# Side-chain replacements in a minibinder against Ap4A hydrolase

Target, diadenosine tetraphosphate (Ap4A) hydrolase from Actinomycetes: MTIFTKIIAGEIPGRFAWADDSVVAFADVEPHNHGHMLVVPREPYDKFTDIPDELAAHLFLVAKRIGNAQIAAFEENRAMLVIAGLGVPHTHLHVFPSEDEKLISFQSAQKNVDGAELDANTEKIRAALIAQGWGEFVPADMHSLS

Starting minibinder, 67 residues: GLTEEQKKYLDELKDKLIEYKKEGKSQSEVADLIYEYMKKLYAASNGNKKKYTDAIKALIAEVAKHN

The predicted pose of the binder on its target:
């Protein structure tokens, strides 16, 4: 049981862009840049090296699709992927649009971002995923997987 | 269900998506269009957030079949 399993279960608020049987993507509340998503397995593996091969490959695929949506939604040329994992013992892939390497630093995390801004940026990513053909994986309600 | 205002916005979106497909608009342009209509549909909502997203998904599938 981790904070991410509580977000996925709806016990803590979340902003969801992607959900399938094994993987969920939701907004980081302290983004390194607009539209920063956390791509996480539903199963709370601690380290990314603990994850079964097939799920690890699927996590990367979903992260790639989130990155493409970020590029389209924010007119960025790149998305960045970071796996650190020391803050929460539940594998999470940080995916955010950026052409600035300095934004990789966790000291770049933005504090106290307005919830309406997080909502708007998540909805832009959801719209881009739908445009790119992934609508079946975009939850109907941004705030609930049920 | 969907409100009458939401139904009008979905009809507008359908027409624009067909036109965008004909014009070869970029993925970014299509994403922007969908986002603008998500905002309109939310503002016209009587609290049923789930139905307008599902309606957009159905609309995209319908436009994909349109030649």
């Amino acid at each position: 049981m981790t904070i991410f399993t509580k977000i996925i279960a709806g016990e803590i608020p979340g902003r969801f862009a992607w959900a399938d049987d094994s993987v969920v993507a939701f907004a980081d509340v302290e983004p390194h840049n607009h539209g920063h998503m956390l791509v996480v397995p539903r199963e709370p593996y601690d380290k990314f090296t603990d994850i079964p091969d097939e799920l690890a490959a699927h996590l990367f695929l979903v992260a790639k699709r989130i990155g493409n949506a970020q590029i389209a939604a924010f007119e960025e040329n790149r998305a960045m992927l970071v796996i650190a994992g020391l803050g929460v013992p539940h594998t999470h892939l940080h995916v955010f649009p950026s052409e600035d390497e300095k934004l990789i630093s966790f000291q770049s995390a933005q504090k106290n971002v307005d919830g309406a801004e997080l909502d708007a940026n998540t909805e832009k990513i959801r719209a881009a995923l739908i445009a790119q053909g992934w609508g079946e994986f975009v939850p109907a309600d941004m705030h609930s997987l049920s | 269900g969907l409100t009458e205002e939401q139904k009008k916005y979905l009809d507008e979106l359908k027409d624009k998506l067909i036109e965008y497909k004909k014009e070869g608009k970029s993925q970014s342009e299509v994403a922007d269009l969908i986002y603008e209509y998500m905002k309109k549909l939310y503002a016209a909502s009587n609290g049923n957030k789930k139905k307008y997203t599902d309606a957009i998904k159905a609309l995209i599938a319908e436009v994909a079949k349109h030649n």

The site centres on the target helix bearing Glu123, Lys124, Ala127, Ala128 and Ala131, and extends to the loop around Ala140. Binder helix 2 lays Val30, Ala31, Ile34, Tyr35 and Met38 along that helix. From binder helix 3, Thr53 and Lys57 hydrogen-bond to the target backbone beyond it. Throughout, residues numbered 67 or below are the binder's, and higher numbers are the target's.

All structures and effects described here are computed predictions, plausible but not confirmed by measurement. Each mutant is compared with its parent sequence, the best design up to that point.

## 1. Isoleucine 56 to leucine and lysine 57 to histidine

After these helix 3 replacements, the binder is predicted to hold the target far more loosely than the parent sequence does. Leu56, like isoleucine, only grazes target Ile130. His57 keeps the hydrogen bond to the Gly135 backbone and meets Ile130, but loses lysine's contacts with Val138. Neither replacement is kept.

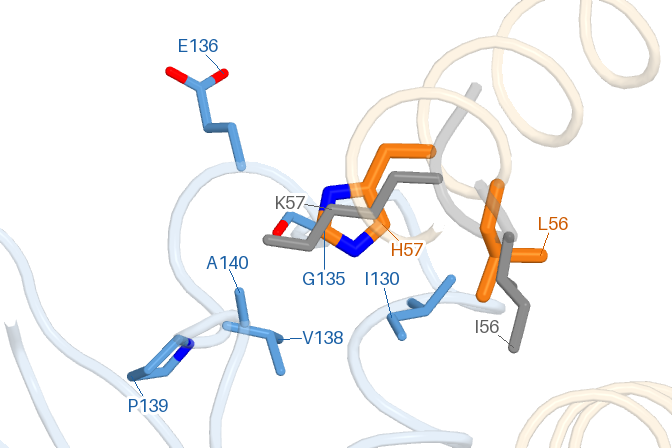
Isoleucine 56 to leucine and lysine 57 to histidine, with old side chains gray, new ones orange and target residues, including Ile130, Gly135 and Val138, blue. Only one of the repeated predictions is pictured each time, with dashes for its possible hydrogen bonds; the description keeps to bonds found in a majority of the models.

## 2. Lysine 57 to histidine

With this replacement alone, the binder is expected to show a large loss in affinity. His57 bonds to the backbone of target Glu136 instead of Gly135 and Val138, perhaps because the ring lacks lysine's reach and dependable positive charge. Histidine could therefore account for the result in mutant 1. Lys57 stays.

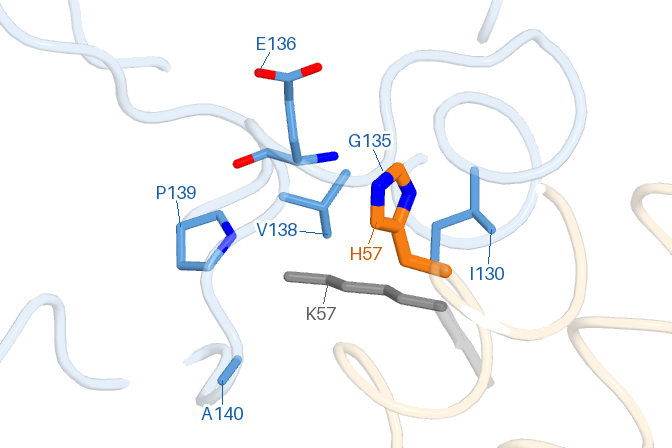
Lysine 57 to histidine, near target Gly135, Glu136 and Val138.

## 3. Tyrosine 35 to leucine and lysine 49 to arginine

The predicted consequence is greatly weakened binding. On helix 2, Leu35 retains tyrosine's contacts with target Glu123 and Lys124 and adds Ala127. On helix 3, where Lys49 only skims the target loop, Arg49 forms a salt bridge with Glu123 and rests against Met142. These apparent gains do not explain the loss, and the pair is dropped.

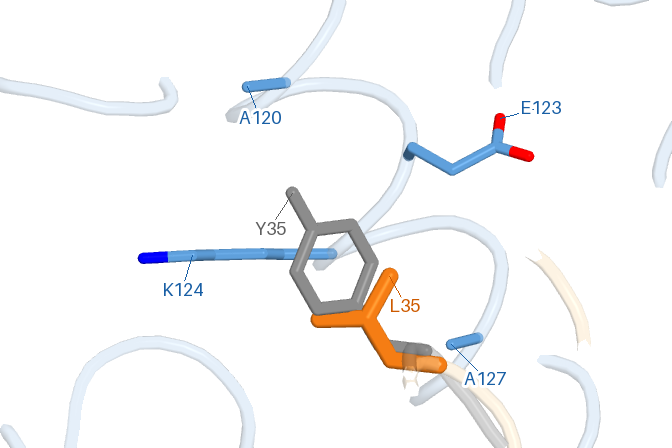
Tyrosine 35 to leucine, near target Glu123, Lys124 and Ala127.

## 4. Isoleucine 60 to valine

This helix 3 replacement produces tighter modelled binding than the parent sequence. Ile60 makes marginal contact with target Ile130, whereas Val60 settles against it, as does binder Lys57. Removing one carbon may let the helix seat more closely while remaining hydrophobic. The mutant becomes the parent sequence.

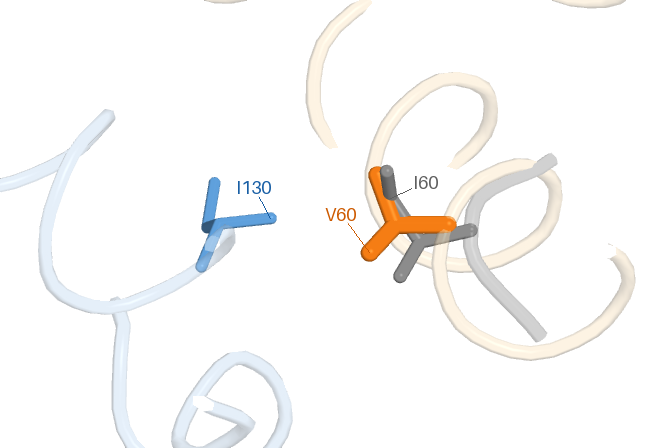
Isoleucine 60 to valine, beside target Ile130.

## 5. Methionine 38 to tyrosine

In the prediction, this variant seems to bind far less strongly. Met38, on helix 2, lies against target Glu123 and Ala127. Tyr38 instead reaches Ile130, Ala140 and the Val138 backbone, while binder Lys50 and Lys57 lose packing against Ala140 and Gly135, respectively. The rigid ring may disturb the seating of helix 3. Met38 stays.

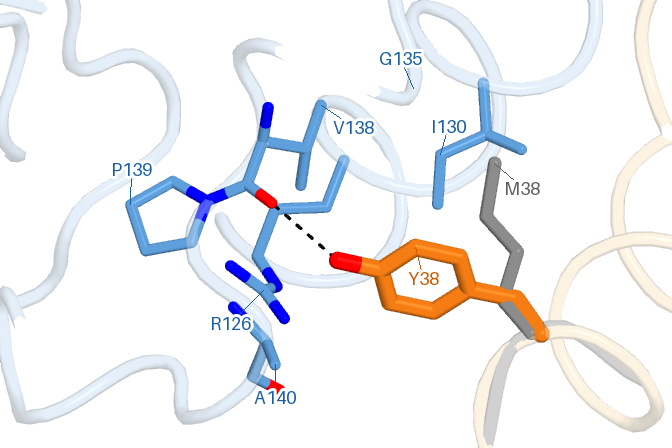
Methionine 38 to tyrosine, near target Ile130, Val138 and Ala140, with the old binder overlaid on the new pose.

## 6. Glutamine 27 to asparagine

After this helix 2 replacement, the binder is predicted to hold the target about as tightly as the parent sequence does. The shorter amide largely withdraws from target Gln132, suggesting that this contact contributes little. The parent sequence is unchanged.

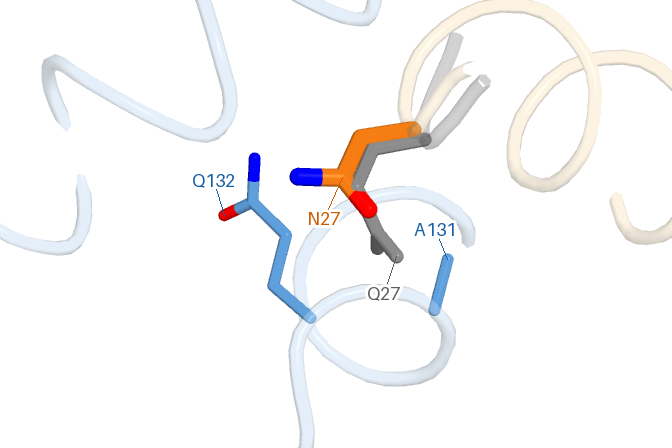
Glutamine 27 to asparagine, near target Ala131 and Gln132.

## 7. Tyrosine 35 to glutamine and aspartate 54 to valine

The mutant is expected to match the parent sequence in affinity. Gln35 keeps contact with target Lys124 but not Glu123, and position 54, on helix 3, loses its faint contact with Ala140. Binder Lys49 gains a salt bridge to Asp141, possibly offsetting losses such as the Thr53 hydrogen bond to Ala140. Neither replacement is carried forward.

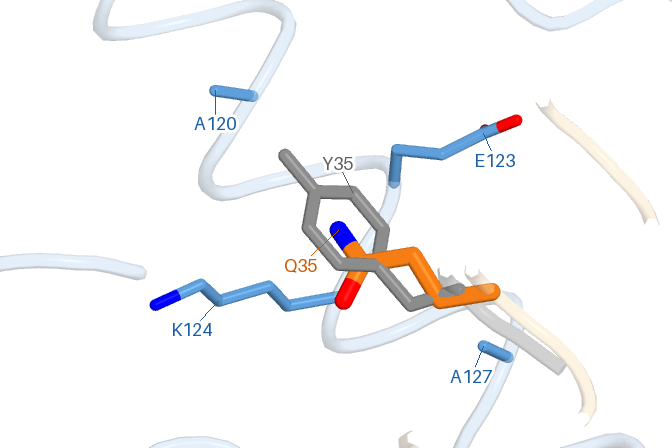
Tyrosine 35 to glutamine, near target Glu123 and Lys124.

## 8. Methionine 38 to proline

The computed consequence is greatly weakened binding. Methionine's contacts with target Glu123 and Ala127 give way to a complex that cannot be modelled reliably. Proline lacks a backbone amide hydrogen and probably disrupts helix 2. Met38 stays.

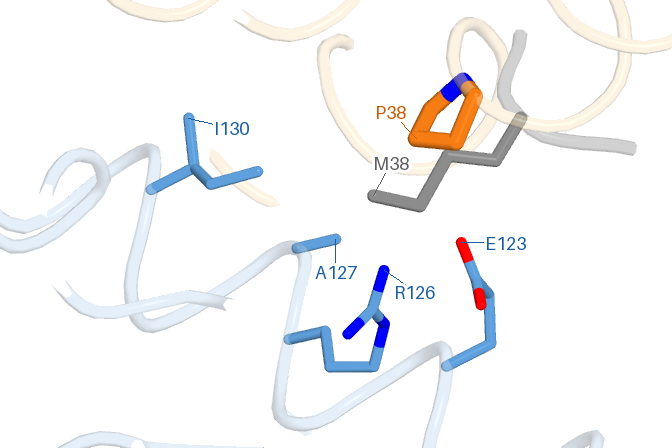
Methionine 38 to proline, with target Glu123, Ala127 and Ile130.

## 9. Tyrosine 35 to aspartate and lysine 49 to glutamate

Together these replacements produce much looser predicted binding, and the binder's placement becomes uncertain. In the parent sequence, Tyr35 touches target Glu123 and Lys49 lies near the loop carrying Asp141. Charge repulsion is thus plausible, although neither replacement is isolated. Both are discarded.

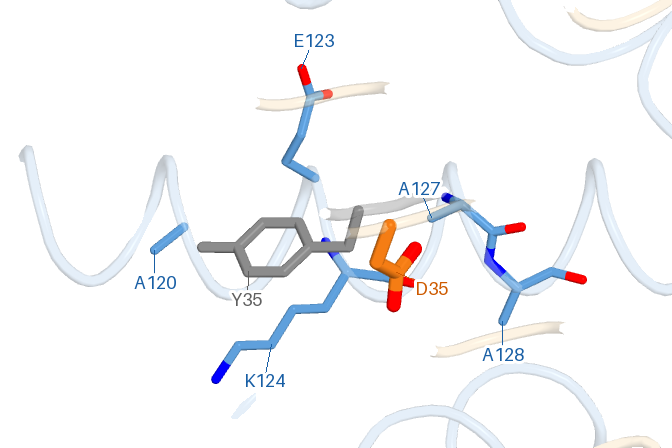
Tyrosine 35 to aspartate, near target Glu123 and Lys124, with the mutant overlaid on the earlier pose.

## 10. Glutamine 27 to asparagine and threonine 53 to valine

As modelled, this variant appears to bind far more strongly than the parent sequence. Asn27 again leaves target Gln132. On helix 3, Val53 gives up threonine's hydrogen bond to the Ala140 backbone and lies against Asp141.

The surrounding interface rearranges. Binder Lys49 pairs with target Asp141, Tyr52 hydrogen-bonds to Glu123 and Met38 reaches Ile130, while Lys50 and Lys57 lose earlier contacts. Because Asn27 alone is neutral in mutant 6, Val53 is the likelier cause, though it is not tested alone. Losing the hydroxyl may free helix 3 to sit more favorably. Both replacements join Val60 in the parent sequence.

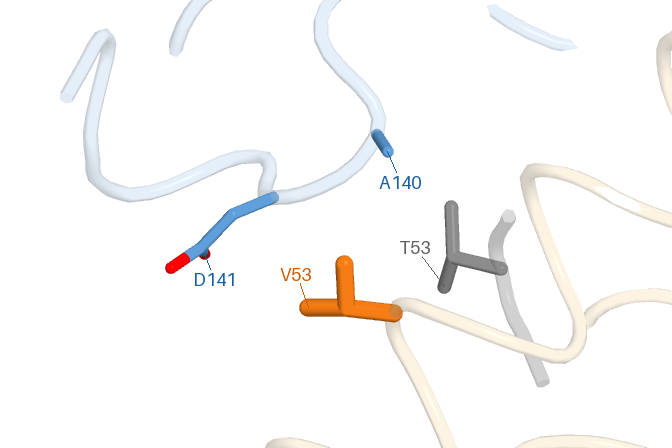
Threonine 53 to valine, near target Ala140 and Asp141, with the old binder overlaid on the new pose.

## 11. Isoleucine 34 to valine and methionine 38 to tyrosine

After these helix 2 replacements, the binder is predicted to hold the target far more loosely. Ile34 and Met38 together cover target Glu123, Ala127, Ile130 and Ala131, but the mutant has no reliable placement. Mutant 5 casts suspicion on tyrosine without clearing valine. Neither is kept.

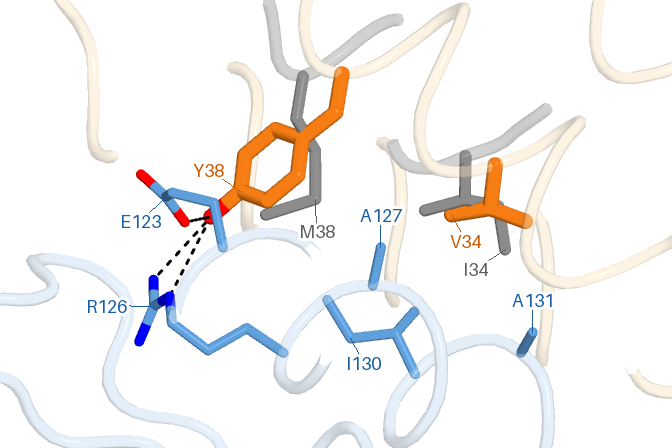
Isoleucine 34 to valine and methionine 38 to tyrosine, with target Ala127, Ile130 and Ala131.

## 12. Lysine 49 to tyrosine

The binder is expected to show a large loss in affinity relative to the parent sequence. Neutral Tyr49 cannot maintain the salt bridge to target Asp141 and only brushes the loop. Binder Met38, Tyr52 and Val53 also lose contacts acquired in mutant 10, suggesting that the wider arrangement is upset. Lys49 stays.

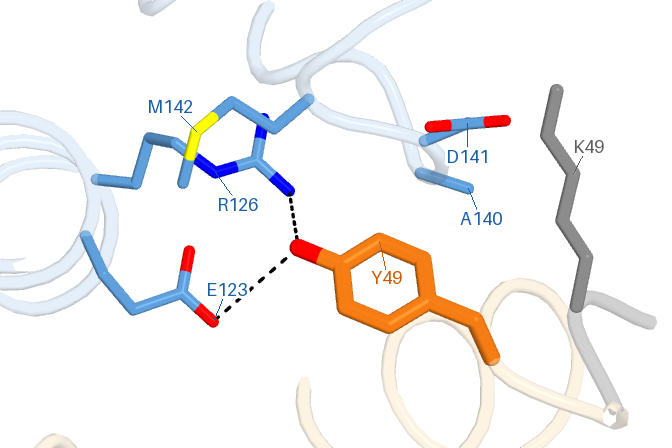
Lysine 49 to tyrosine, near target Ala140 and Asp141, with the old binder overlaid on the new pose.

## 13. Isoleucine 56 to asparagine

The predicted consequence is preserved binding. Asn56 keeps isoleucine's contact with target Ala140 and adds a hydrogen bond to its backbone. Binder Tyr52 gains contacts with Asp141 and Met142, while Met38 leaves Glu123. The new bonds may merely repay the cost of burying a polar amide. Ile56 is retained.

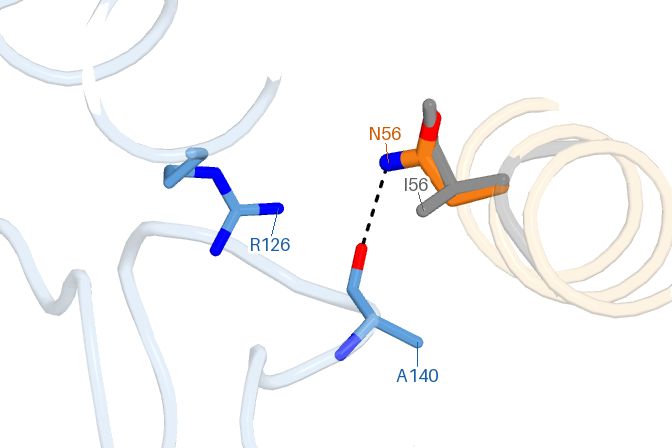
Isoleucine 56 to asparagine, near target Arg126 and Ala140.

## 14. Lysine 49 to leucine and leucine 59 to lysine

This exchange on helix 3 produces much looser computed binding. Leu49 forfeits the salt bridge to target Asp141, and Lys59 loses leucine's hydrophobic contact with Ile130. Binder Val53 and Ile56 also leave the loop. Either chemical mismatch could be responsible, and both replacements are dropped.

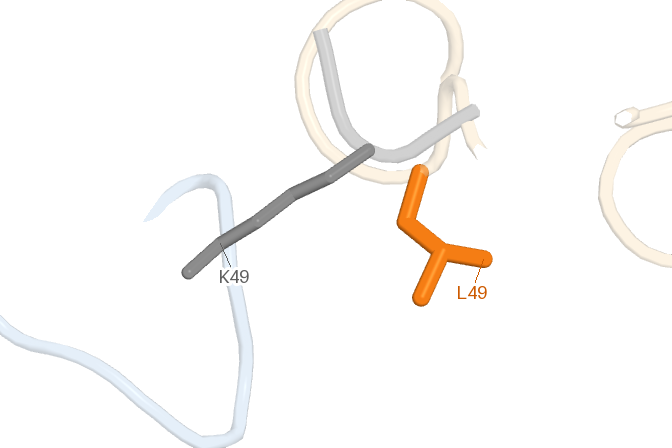
Lysine 49 to leucine, with the old binder overlaid on the new pose and no target residue near enough to draw.

## 15. Tyrosine 35 to leucine and lysine 49 to alanine

In the prediction, this variant seems to bind less strongly than the parent sequence. Leu35 again adds target Ala127 to tyrosine's contacts, while Ala49 loses the Asp141 salt bridge. The other contacts persist, which may explain a milder loss than in mutants 12 and 14. The two effects cannot be separated, and neither replacement is kept.

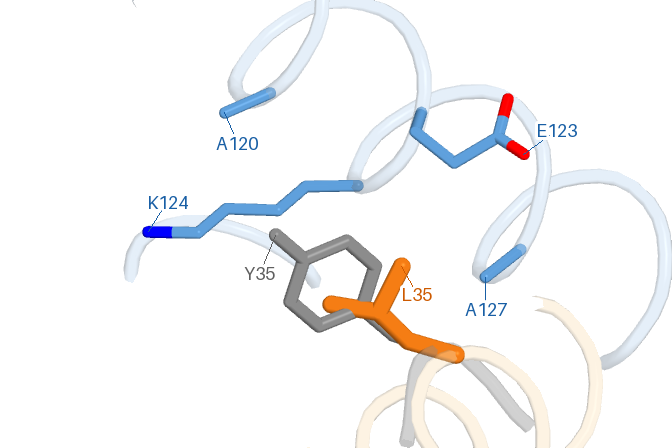
Tyrosine 35 to leucine, beside target Glu123, Lys124 and Ala127.

## 16. Asparagine 27 to alanine and lysine 57 to phenylalanine

After these replacements, the binder is predicted to hold the target far more loosely. Position 27 remains at the fringe, near target Ala72. Phe57 meets Gly135 and Glu136 instead of Ala140, and binder Lys49, Val53 and Ile56 lose their loop contacts. The ring is the likelier cause, by analogy with histidine in mutant 2, but is not isolated. The parent sequence stands.

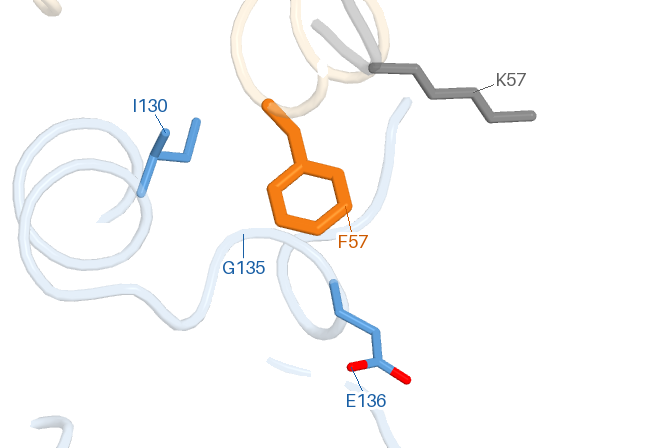
Lysine 57 to phenylalanine, near target Gly135 and Glu136, with the old binder overlaid on the new pose.

## 17. Methionine 38 to tyrosine and isoleucine 56 to phenylalanine

The mutant is expected to show a loss in affinity. Tyr38 trades target Ala127 and Ile130 for packing and hydrogen bonding with Arg126. Phe56 spreads beyond Ala140 to Ile130, Val138 and Pro139. Binder Val30, Tyr52 and Val53 lose contacts, so the rings may prop the surfaces apart. Both are discarded.

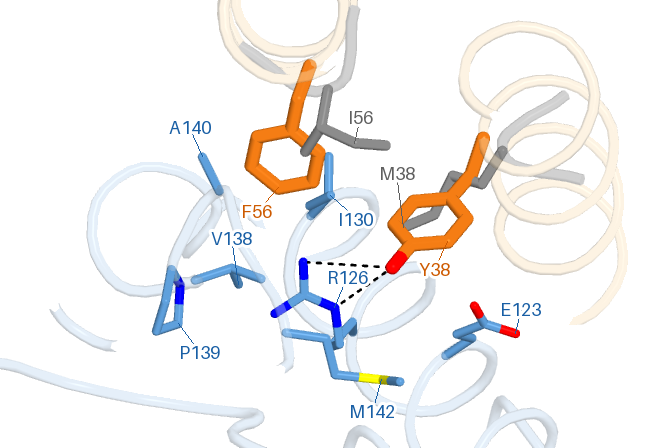
Methionine 38 to tyrosine and isoleucine 56 to phenylalanine, near target Arg126, Ile130 and Pro139.

## 18. Lysine 49 to tyrosine and asparagine 67 to isoleucine

These replacements produce much looser modelled binding. Tyr49 hydrogen-bonds to target Glu123 in place of the Asp141 salt bridge, and binder Tyr52, Val53 and Ile56 lose contacts. At the C-terminus, Ile67 loses asparagine's fleeting contact with Ala131 and Gly133. Mutant 12 suggests that Tyr49 suffices for the loss. Neither is kept.

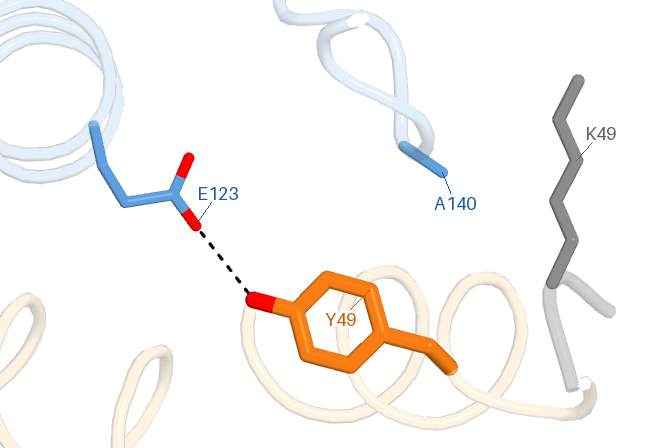
Lysine 49 to tyrosine, near target Glu123 and Ala140, with the old binder overlaid on the new pose.

## 19. Isoleucine 56 to tyrosine

Compared with the parent sequence, this replacement produces looser predicted binding. Tyr56 keeps target Ala140, adds Ile130 and Pro139, and bonds to the Val138 backbone. However, binder Val30, Val53 and Lys57 lose their packing. As in mutant 17, a large ring here seems to gain local contacts at the expense of the overall fit. Ile56 stays.

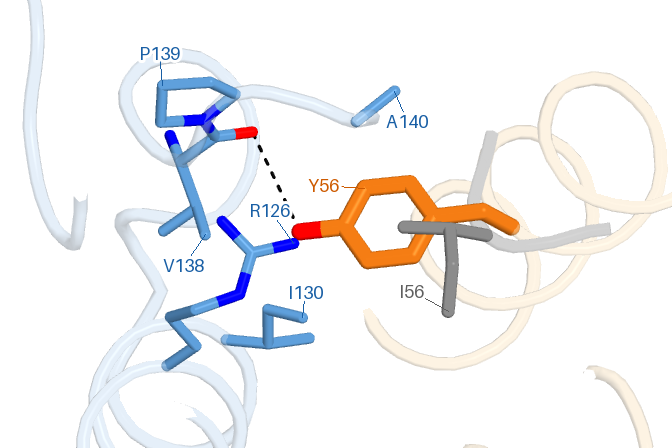
Isoleucine 56 to tyrosine, near target Ile130, Val138, Pro139 and Ala140.

## Final design and preferences of the target

The best design overall is mutant 10: GLTEEQKKYLDELKDKLIEYKKEGKSNSEVADLIYEYMKKLYAASNGNKKKYVDAIKALVAEVAKHN

It carries glutamine 27 to asparagine, threonine 53 to valine and isoleucine 60 to valine. Its interface is modelled with confidence, and its predicted binding is far stronger than that of the starting design.

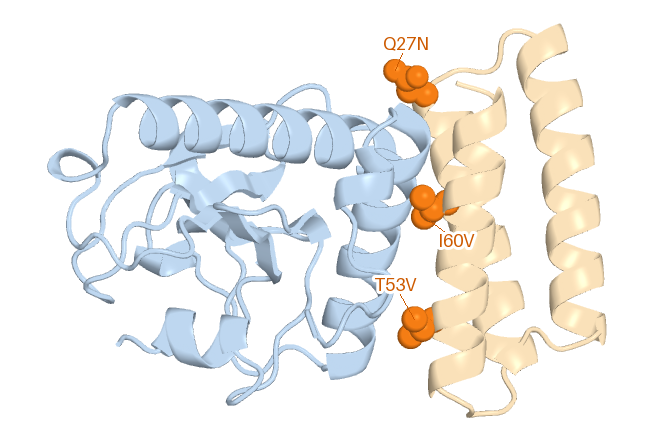
The final complex, with the target pale blue, the binder pale orange and side chains that differ from the start as orange spheres.

The predictions favor a close aliphatic surface over target Ala127, Ala128, Ile130 and Ala131. Binder Val30, Ala31, Ile34 and Met38 supply it from helix 2, and Leu59, Val60 and Val63 from helix 3. At position 60, valine is preferred to the larger isoleucine.

Around this patch, they favor binder Lys49 paired with target Asp141, valine at position 53 and lysine at position 57. Binder Tyr52 and Ser28 hydrogen-bond to target Glu123 and the Ala72 backbone, respectively, though neither is tested by replacement. Position 56 accepts a medium-sized side chain, either isoleucine or asparagine, and position 27 accepts either amide.

The predictions disfavor proline or tyrosine at position 38, rings at positions 49, 56 and 57, and acids placed together at positions 35 and 49. Every mutant lacking Lys49 fares worse. Extra contacts at one position are a poor guide, since the favored designs keep both binder helices seated against the target.